The target was the PRD domain of the transcription antiterminator LicT from Bacillus subtilis.

Target sequence: NIINITKVMQEILSIVKYHFKIEFNEESLHYYRFVTHLKFFAQRLFNGTHMESQDDFLLDTVKEKYHRAYECTKKIQTYIEREYEHKLTSDELLYLTIHIERVVKQA

Starting antibody Fv, numbered sequentially along each chain: VH: QVQLQQWGAGLLKPSETLSLTCAVYGGSNKGYAWSWIRQPPGKGLEWIGEIYNQDDPNYNPSLKSRVTMSVDTSKNQFSLKVSSVTAADTAVYFCARQSVKTLFFHVWGKGTTVTVSS VL: QSVLTQPPSASGTPGQRVSISCSGSSSSNAIEGVWWYQQLPGTAPKLLIFQNNKRPSGVPDRFSGSKSGTSASLAISGLRSEDEADYYCAAFDHFTFISVFGTGTKVTVL

Predicted structure:
């Protein structure tokens, strides 16, 4: 429901802020895209619709290139798996990492 | 009721700079990004880019080196420039407003036909 | 470069149901939803469907959208002559951060 979607979004944003010790630039394009992405992610989480991962090669590349953002994504993965019993797919890990990298580079 | 009106020069020679402007009437722009989309004759839609406020445009990588977008918030206008045009830039150019929360283009301008002579 | 592929054309007689597919690459842009636009001849596109299957106010319920796996579909039931138009799917590519339009489908009413 809407309350749970907002809670997940807020917790993920907090994880990012704490991991990087930053304040978000809430006027940036990357910030609103990240928040939008989190809203859709949370909606899928609570609707039970899972995306099947199709290509792990891109994730491997992103793990190496954006290591700190990927480490942050792993913290998000731990939170989601513990609280909502959903194992993040490779695509979910990939897109979270890319969004985090872009939003924190502008902060 | 939100409306977009667009204008600009429609006939260009190769190497000139295409310059188009779009104005918003009848509503607030809060929560919306500005976009340009083009459609060559008989072809499909191609997203050119977007801008939110004045700070951080995002362009189609295939066009990025030639495209500049800007916003004049005091006039509720946003502009597109495409440098070094060729015949391949001949198209109808649409401005559109995108909701940042839902990602769809809910309001479109009527289009401006741009022809680049060969 | 991401591509959303549609059949180039589709046709039907008045009253029939026509379906248009939209498919992308494996890491594509349809993950958070697909949008559908109608473009009548000589006009700007108009939003028909957002987030796979939701209709904005004013769009008749004979237009419907669905998604199965990585493929999305637009259906037009009760086909009418005014439905003759080009139809484009669209999505946001989260890898490249660009909006992507499908290749387009011309619907002809016979």
């Amino acid at each position: 429901n809407i309350i749970n979607i907002t809670k997940v979004m807020q917790e993920i944003l907090s994880i990012v802020k704490y991991h990087f010790k930053i304040e978000f630039n809430e006027e940036s394009l990357h910030y609103y895209r990240f928040v939008t992405h989190l809203k859709f992610f949370a909606q899928r989480l609570f609707n039970g619709t899972h995306m099947e991962s199709q290509d792990d090669f891109l994730l491997d590349t992103v793990k190496e290139k954006y290591h700190r953002a990927y480490e942050c994504t792993k913290k998000i993965q731990t939170y989601i798996e513990r609280e909502y019993e959903h194992k993040l797919t490779s695509d979910e890990l990939l897109y979270l990492t890319i969004h985090i990298e872009r939003v924190v580079k502008q902060a | 009721q939100v409306q977009l009106q667009q204008w600009g020069a429609g006939l260009l020679k190769p190497s000139e700079t295409l310059s188009l402007t779009c104005a918003v009437y009848g509503g607030s722009n809060k929560g919306y990004a500005w976009s340009w989309i083009r459609q060559p004759p008989g072809k499909g839609l191609e997203w050119i880019g977007e801008i939110y406020n004045q700070d951080d445009p995002n362009y189609n990588p295939s066009l990025k080196s030639r495209v500049t977008m800007s916003v004049d918030t005091s006039k509720n206008q946003f502009s597109l420039k495409v440098s070094s045009v060729t015949a391949a830039d001949t198209a109808v150019y649409f401005c559109a407003r995108q909701s940042v929360k839902t990602l769809f283009f809910h309001v479109w301008g009527k289009g401006t036909t741009v022809t680049v002579s060969s | 470069q991401s591509v959303l592929t549609q059949p180039p054309s589709a046709s039907g007689t008045p009253g029939q149901r026509v379906s248009i597919s939209c498919s992308g690459s494996s890491s594509s842009n349809a993950i958070e939803g697909v949008w559908w636009y109608q473009q009548l001849p000589g006009t700007a596109p108009k939003l028909l469907i957002f987030q796979n299957n939701k209709r904005p106010s004013g769009v008749p319920d004979r237009f419907s959208g669905s998604k199965s796996g990585t493929s999305a579909s637009l259906a037009i039931s009760g086909l009418r002559s005014e439905d003759e138009a080009d139809y484009y799917c669209a999505a946001f590519d989260h890898f490249t951060f660009i909006s992507v339009f499908g290749t387009g489908t011309k619907v002809t009413v016979l």

All structures and outcomes here were computed predictions, and none was confirmed by experiment.

The first step combined VH E50Y/V100E with VL F97Q. VH Glu50 had formed a salt bridge with target Arg33, VH Val100 had contacted target Tyr32 and Thr36, and VL Phe97 had rested against target Ile98, His99 and Arg102. Swapped into the starting design, the edits impaired predicted binding, so that design remained the parent, the best so far. The variant could not be placed reliably on the target. Losing the salt bridge was one plausible cause.

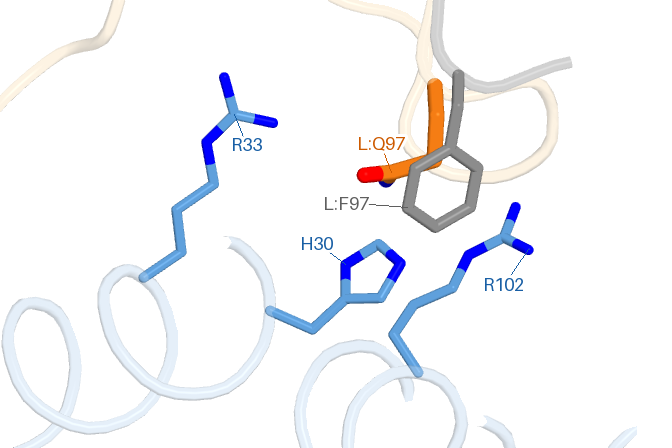
VL F97Q near target His30, Arg33 and Arg102, with the old binder laid onto the new pose, the old side chain gray, the new one orange and target residues blue. Dashes in these pictures mark polar contacts in a single prediction; the text follows the consensus of the predictions, so the two can differ.

Step two made VL F92L/H94Y/F97D in CDR-L3. Phe92 had touched target Arg33, His94 had contacted target His37, Tyr95 and His99, and Phe97 had lain beside target Arg102. With these edits in place, the binder was predicted to outperform the parent, and it became the new parent. In a shifted pose, Leu92 still touched target Arg33, while Tyr94 met target Met51 and Tyr95 and made a backbone hydrogen bond to His99. Asp97 formed salt bridges with target Arg33 and Arg102 and a hydrogen bond with His37. A carboxylate probably suited this basic patch better than a phenyl ring, although the gain belonged to the edits jointly.

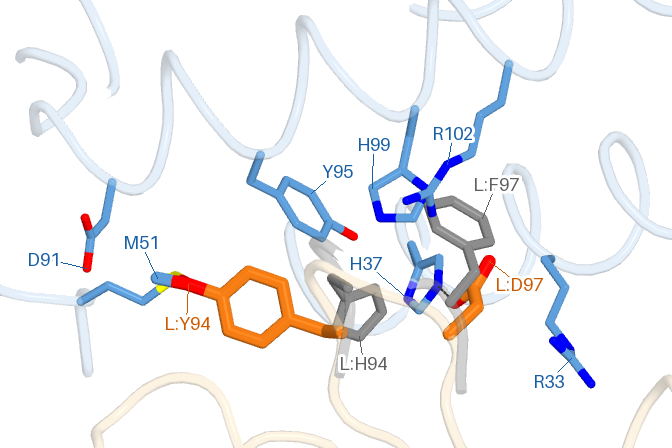
VL H94Y/F97D with target Arg33, His37, Met51, Tyr95, His99 and Arg102.

Step three paired VH Y52F with VL E32Y/Q51I. VH Tyr52 had lain against target Ser28, Leu29 and Tyr32. VL Glu32 had hydrogen-bonded to target His37 and touched Phe40, which VL Gln51 only grazed. Predicted binding with these edits worsened, and they were dropped. VH Phe52 and VL Tyr32 kept their predecessors' partners, but VL Ile51 found no stable contact, and packing against target Thr36, Arg44 and Tyr95 was lost elsewhere. Those losses may have mattered more than the local changes.

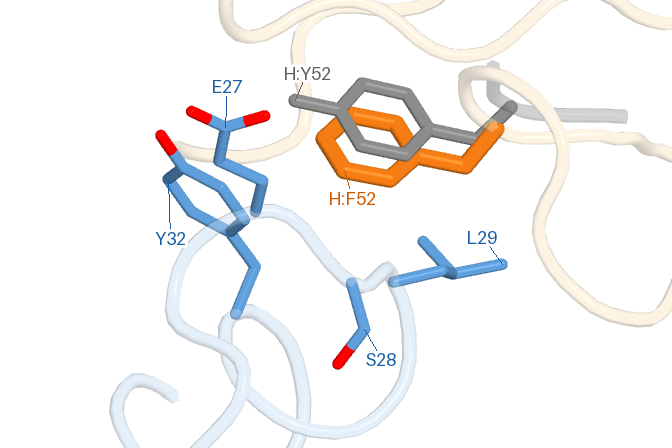
VH Y52F beside target Glu27, Ser28, Leu29 and Tyr32.

Step four tried VH E50W alone, replacing the CDR-H2 glutamate that touched target Leu29 and paired with Arg33. If tested, the variant would be expected to come out far behind the parent, so Glu50 stayed. No dependable binding mode emerged. The indole removed a negative charge and added bulk, and either could have disrupted the fit around target Arg33.

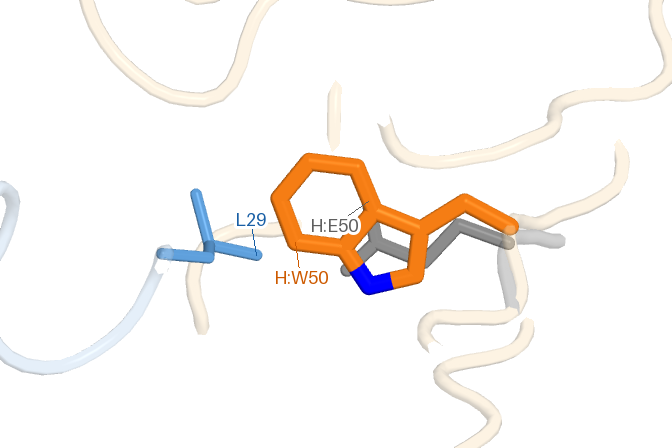
VH E50W near target Leu29, with the old binder laid onto the new pose.

Step five joined VH Y52V to VL T96Q/D97Q. VH Tyr52 had covered target Ser28, Leu29 and Tyr32, VL Thr96 had brushed target Arg102, and VL Asp97 had bridged target Arg33 and Arg102. Swapped into the parent, the edits severely impaired modelled binding and were discarded. The pose became uncertain. Glutamine can form hydrogen bonds but cannot balance an arginine's charge, which suggested a cause without isolating it.

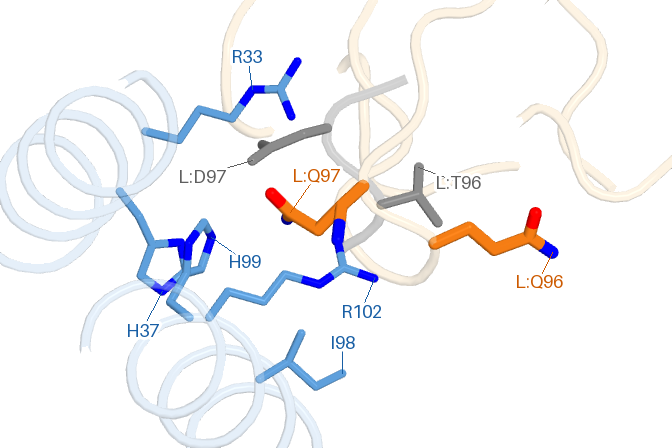
VL T96Q/D97Q with target Arg33, His37, Ile98, His99 and Arg102.

Step six made only VL D97W, replacing the aspartate held by target Arg33, His37 and Arg102. With tryptophan in place, the binder was predicted to underperform the parent by a wide margin, and Asp97 was kept. No trustworthy pose was found. This edit showed that position 97 mattered by itself, probably because a large neutral ring fitted poorly where a small anion had sat.

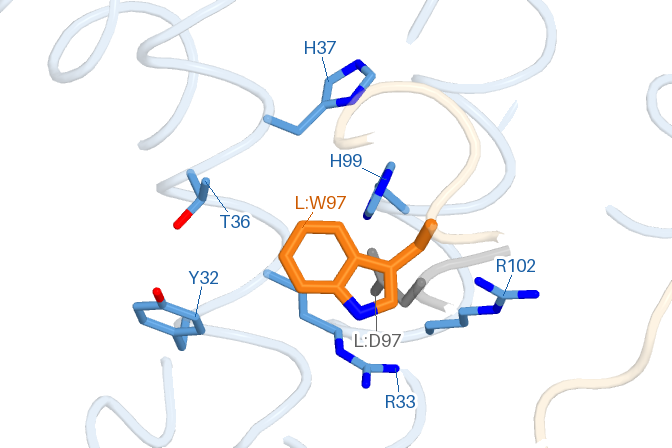
VL D97W among target Tyr32, Arg33, Thr36, His37, His99 and Arg102.

Step seven combined VH Y52E with VL T96S/D97F. It replaced the tyrosine over target Leu29 and the threonine near target Arg102, and returned the arginine-bound aspartate to phenylalanine. Computed binding with these edits worsened sharply, and the parent stood. The complex was too uncertain to read contacts from. The missing charge at VL 97 was again a likely contributor.

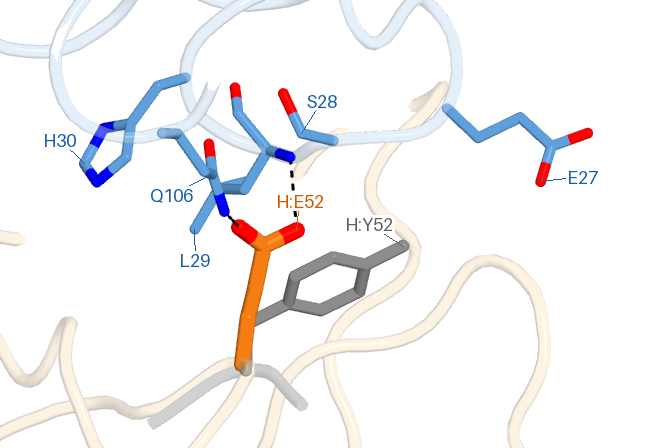
VH Y52E near target Glu27, Ser28, Leu29 and His30, with the old binder overlaid on the new pose.

Step eight made VH V100F in CDR-H3, where valine had touched target Leu29 and Tyr32. In a test, this variant would be expected to finish ahead of the parent, and it was carried forward. Phe100 kept those contacts and reached target Ser28. Elsewhere, VH Lys30 gained packing with target Glu27 and VH Asp56 bonded to target His30, while VH Tyr52 lost touch with target Tyr32. The larger ring probably covered the start of this target helix more fully.

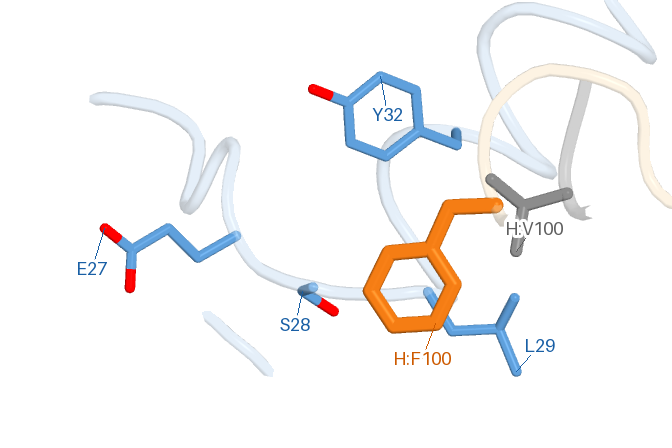
VH V100F against target Glu27, Ser28, Leu29 and Tyr32.

Step nine brought together VH A33Q/L103Y and VL D97Y. VH Ala33 had skimmed target Leu29, VH Leu103 had leaned on target Arg33 and Thr36, and VL Asp97 had engaged target Arg33, His37 and Arg102. Introduced into the parent, the edits greatly weakened predicted binding and were rejected. The pose moved: VH Gln33 hydrogen-bonded to target Arg33, VL Tyr97 bonded to that arginine's backbone, and VH Tyr103 met target Tyr32. These contacts apparently could not offset the losses, which included the salt bridge to target Arg102.

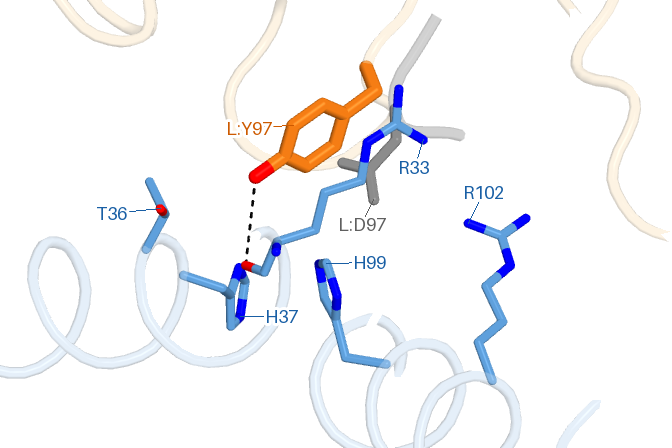
VL D97Y with target Arg33, Thr36, His37, His99 and Arg102.

Step ten combined VH Y52E with VL G33I/Y94H. VH Tyr52 had contacted target Ser28 and Leu29, and VL Gly33 had scarcely reached target Phe40. VL Tyr94 had hydrogen-bonded to target Arg44 while lying against Met51 and Tyr95. With these edits in place, the binder matched the parent in the prediction and did not replace it. VH Glu52 made only glancing contacts, VL Ile33 settled against target Phe40, and VL His94 lost target Arg44 but kept its other partners. Gains and losses may have cancelled. The tolerance of Y52E here also pointed to the VL edits as the trouble in step seven.

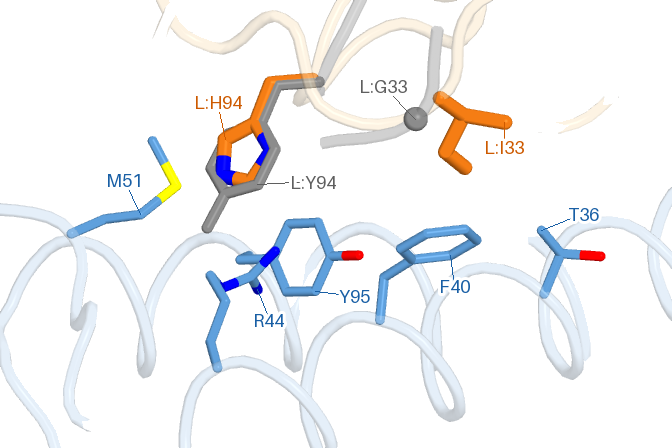
VL G33I/Y94H with target Thr36, Phe40, Arg44, Met51 and Tyr95.

Step eleven made VH K30T in CDR-H1, where lysine had formed a salt bridge with target Glu27. Predicted binding with threonine held, and the parent was retained. Thr30 had no lasting contact with the target. The bridge therefore seemed to contribute little, as is common when water competes for both charges.

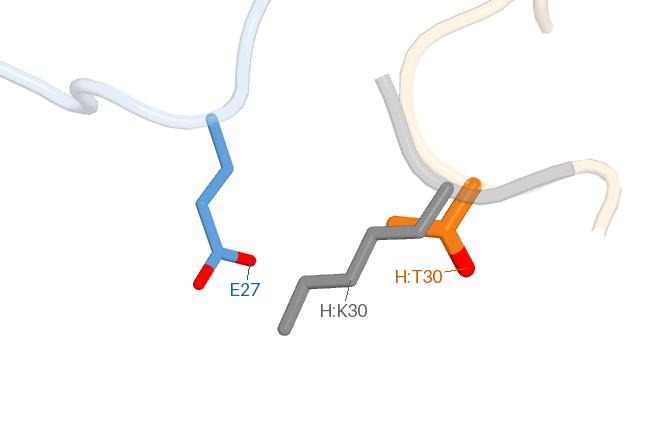
VH K30T near target Glu27.

Step twelve, VL Y94F, removed the hydroxyl from the tyrosine that hydrogen-bonded to target Arg44. If tested, it would be expected to come out level with the parent, so Tyr94 remained. Phe94 still lay against target Arg44, Met51 and Tyr95 and kept the backbone bond to His99. Ring and backbone thus appeared to do the work, consistent with histidine's behavior there.

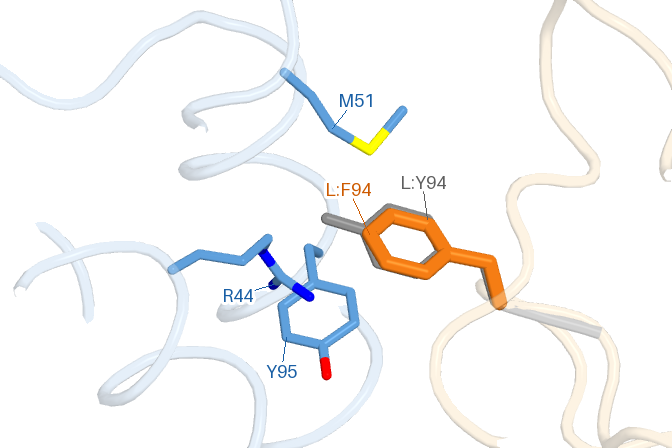
VL Y94F beside target Arg44, Met51 and Tyr95.

Step thirteen made VL E32F in CDR-L1. In this parent, Glu32 had hydrogen-bonded to target His37 and Tyr95, touched Phe40 and formed a salt bridge with Arg44. Swapped in, the edit strongly impaired computed binding and was set aside. Phe32 rested against target Thr36, His37 and Phe40 but made none of the polar bonds. Nonpolar contact seemed a poor substitute for that network, in line with the setback that included tyrosine here in step three.

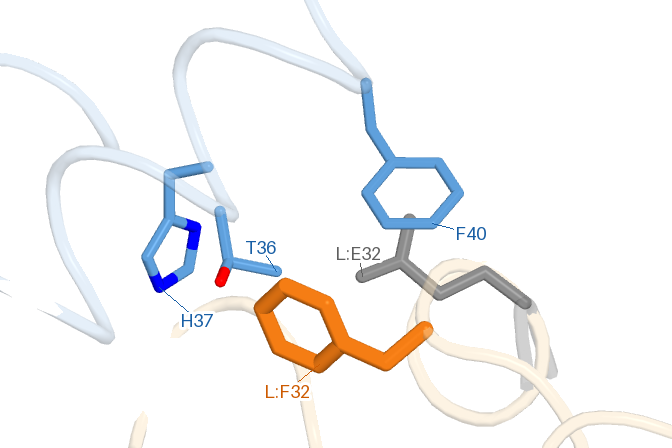
VL E32F near target Thr36, His37 and Phe40, with the old binder superimposed on the new pose.

Step fourteen paired VH K30Y with VL Y94E/T96Q. VH Lys30 had engaged target Glu27, VL Tyr94 had covered target Arg44, Met51 and Tyr95, and VL Thr96 had grazed target Arg102. With these edits in place, the binder was predicted to fall far short of the parent, which was kept. Its position on the target was unresolved. Since Lys30 had been dispensable, replacing the ring at VL 94 with a charge was a reasonable suspect, although T96Q had also appeared in an earlier large loss.

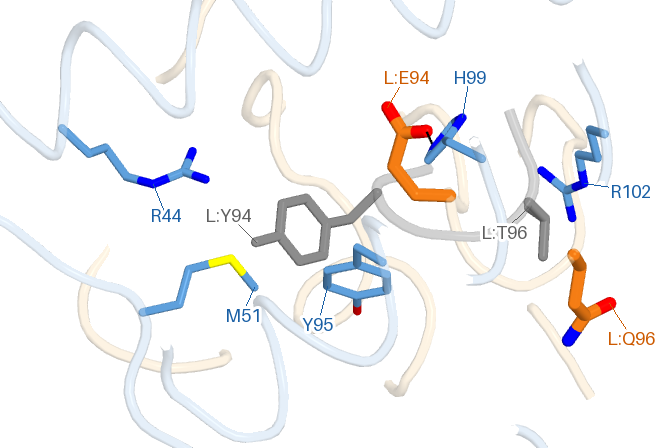
VL Y94E/T96Q with target Arg44, Met51, Tyr95, His99 and Arg102.

Step fifteen combined VH D56I/Q98L with VL G33I. VH Asp56 had hydrogen-bonded to target His30 and VH Gln98 to target Arg33, while VL Gly33 had hardly touched target Phe40. Predicted binding with these edits improved, and all were kept. VH Leu98 met target Leu29 and VL Ile33 met target Phe40, whereas VH Ile56 had no consistent partner. Burying these hydrophobic surfaces plausibly outweighed the lost hydrogen bonds, but no single edit could be credited.

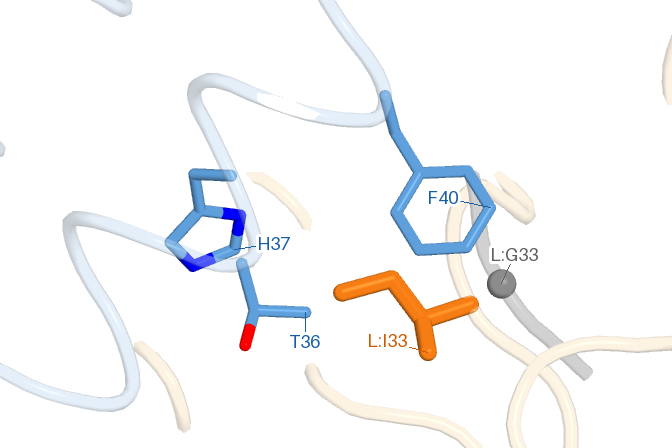
VL G33I beside target Thr36, His37 and Phe40.

That variant was the best overall, carrying VH D56I/Q98L/V100F and VL G33I/F92L/H94Y/F97D. It was predicted to bind far better than the start, with moderate confidence in the modelled interface.

Final design: VH: QVQLQQWGAGLLKPSETLSLTCAVYGGSNKGYAWSWIRQPPGKGLEWIGEIYNQDIPNYNPSLKSRVTMSVDTSKNQFSLKVSSVTAADTAVYFCARLSFKTLFFHVWGKGTTVTVSS VL: QSVLTQPPSASGTPGQRVSISCSGSSSSNAIEIVWWYQQLPGTAPKLLIFQNNKRPSGVPDRFSGSKSGTSASLAISGLRSEDEADYYCAALDYFTDISVFGTGTKVTVL

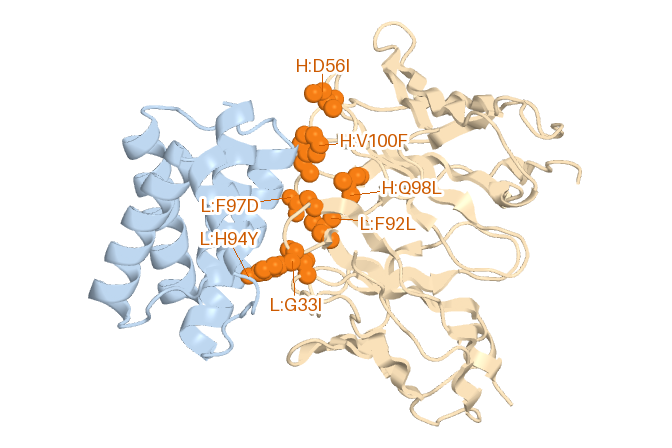
The whole final complex, with the target pale blue, the binder pale orange and side chains that differ from the start as orange spheres.

Taken together, the predictions favored acidic side chains facing the target's arginines: VH Glu50 at Arg33, VL Asp97 at Arg102 and His37, and VL Glu32 at Arg44, His37 and Tyr95. Around these they favored an aromatic ring at VH 100, over target Glu27, Ser28, Leu29 and Tyr32, and apparently a ring at VL 94 against target Met51 and Tyr95, with the hydroxyl optional. Aliphatic residues at VH 98 and VL 33, facing target Leu29 and Phe40 respectively, were supported only as part of a group. VH 30 tolerated threonine, and VH 52 tolerated glutamate in one combination. The clearest thing to avoid was trading the acids at VH 50, VL 32 or VL 97 for bulky neutral side chains, since every variant that gave one up was predicted to bind worse, even when it made new contacts.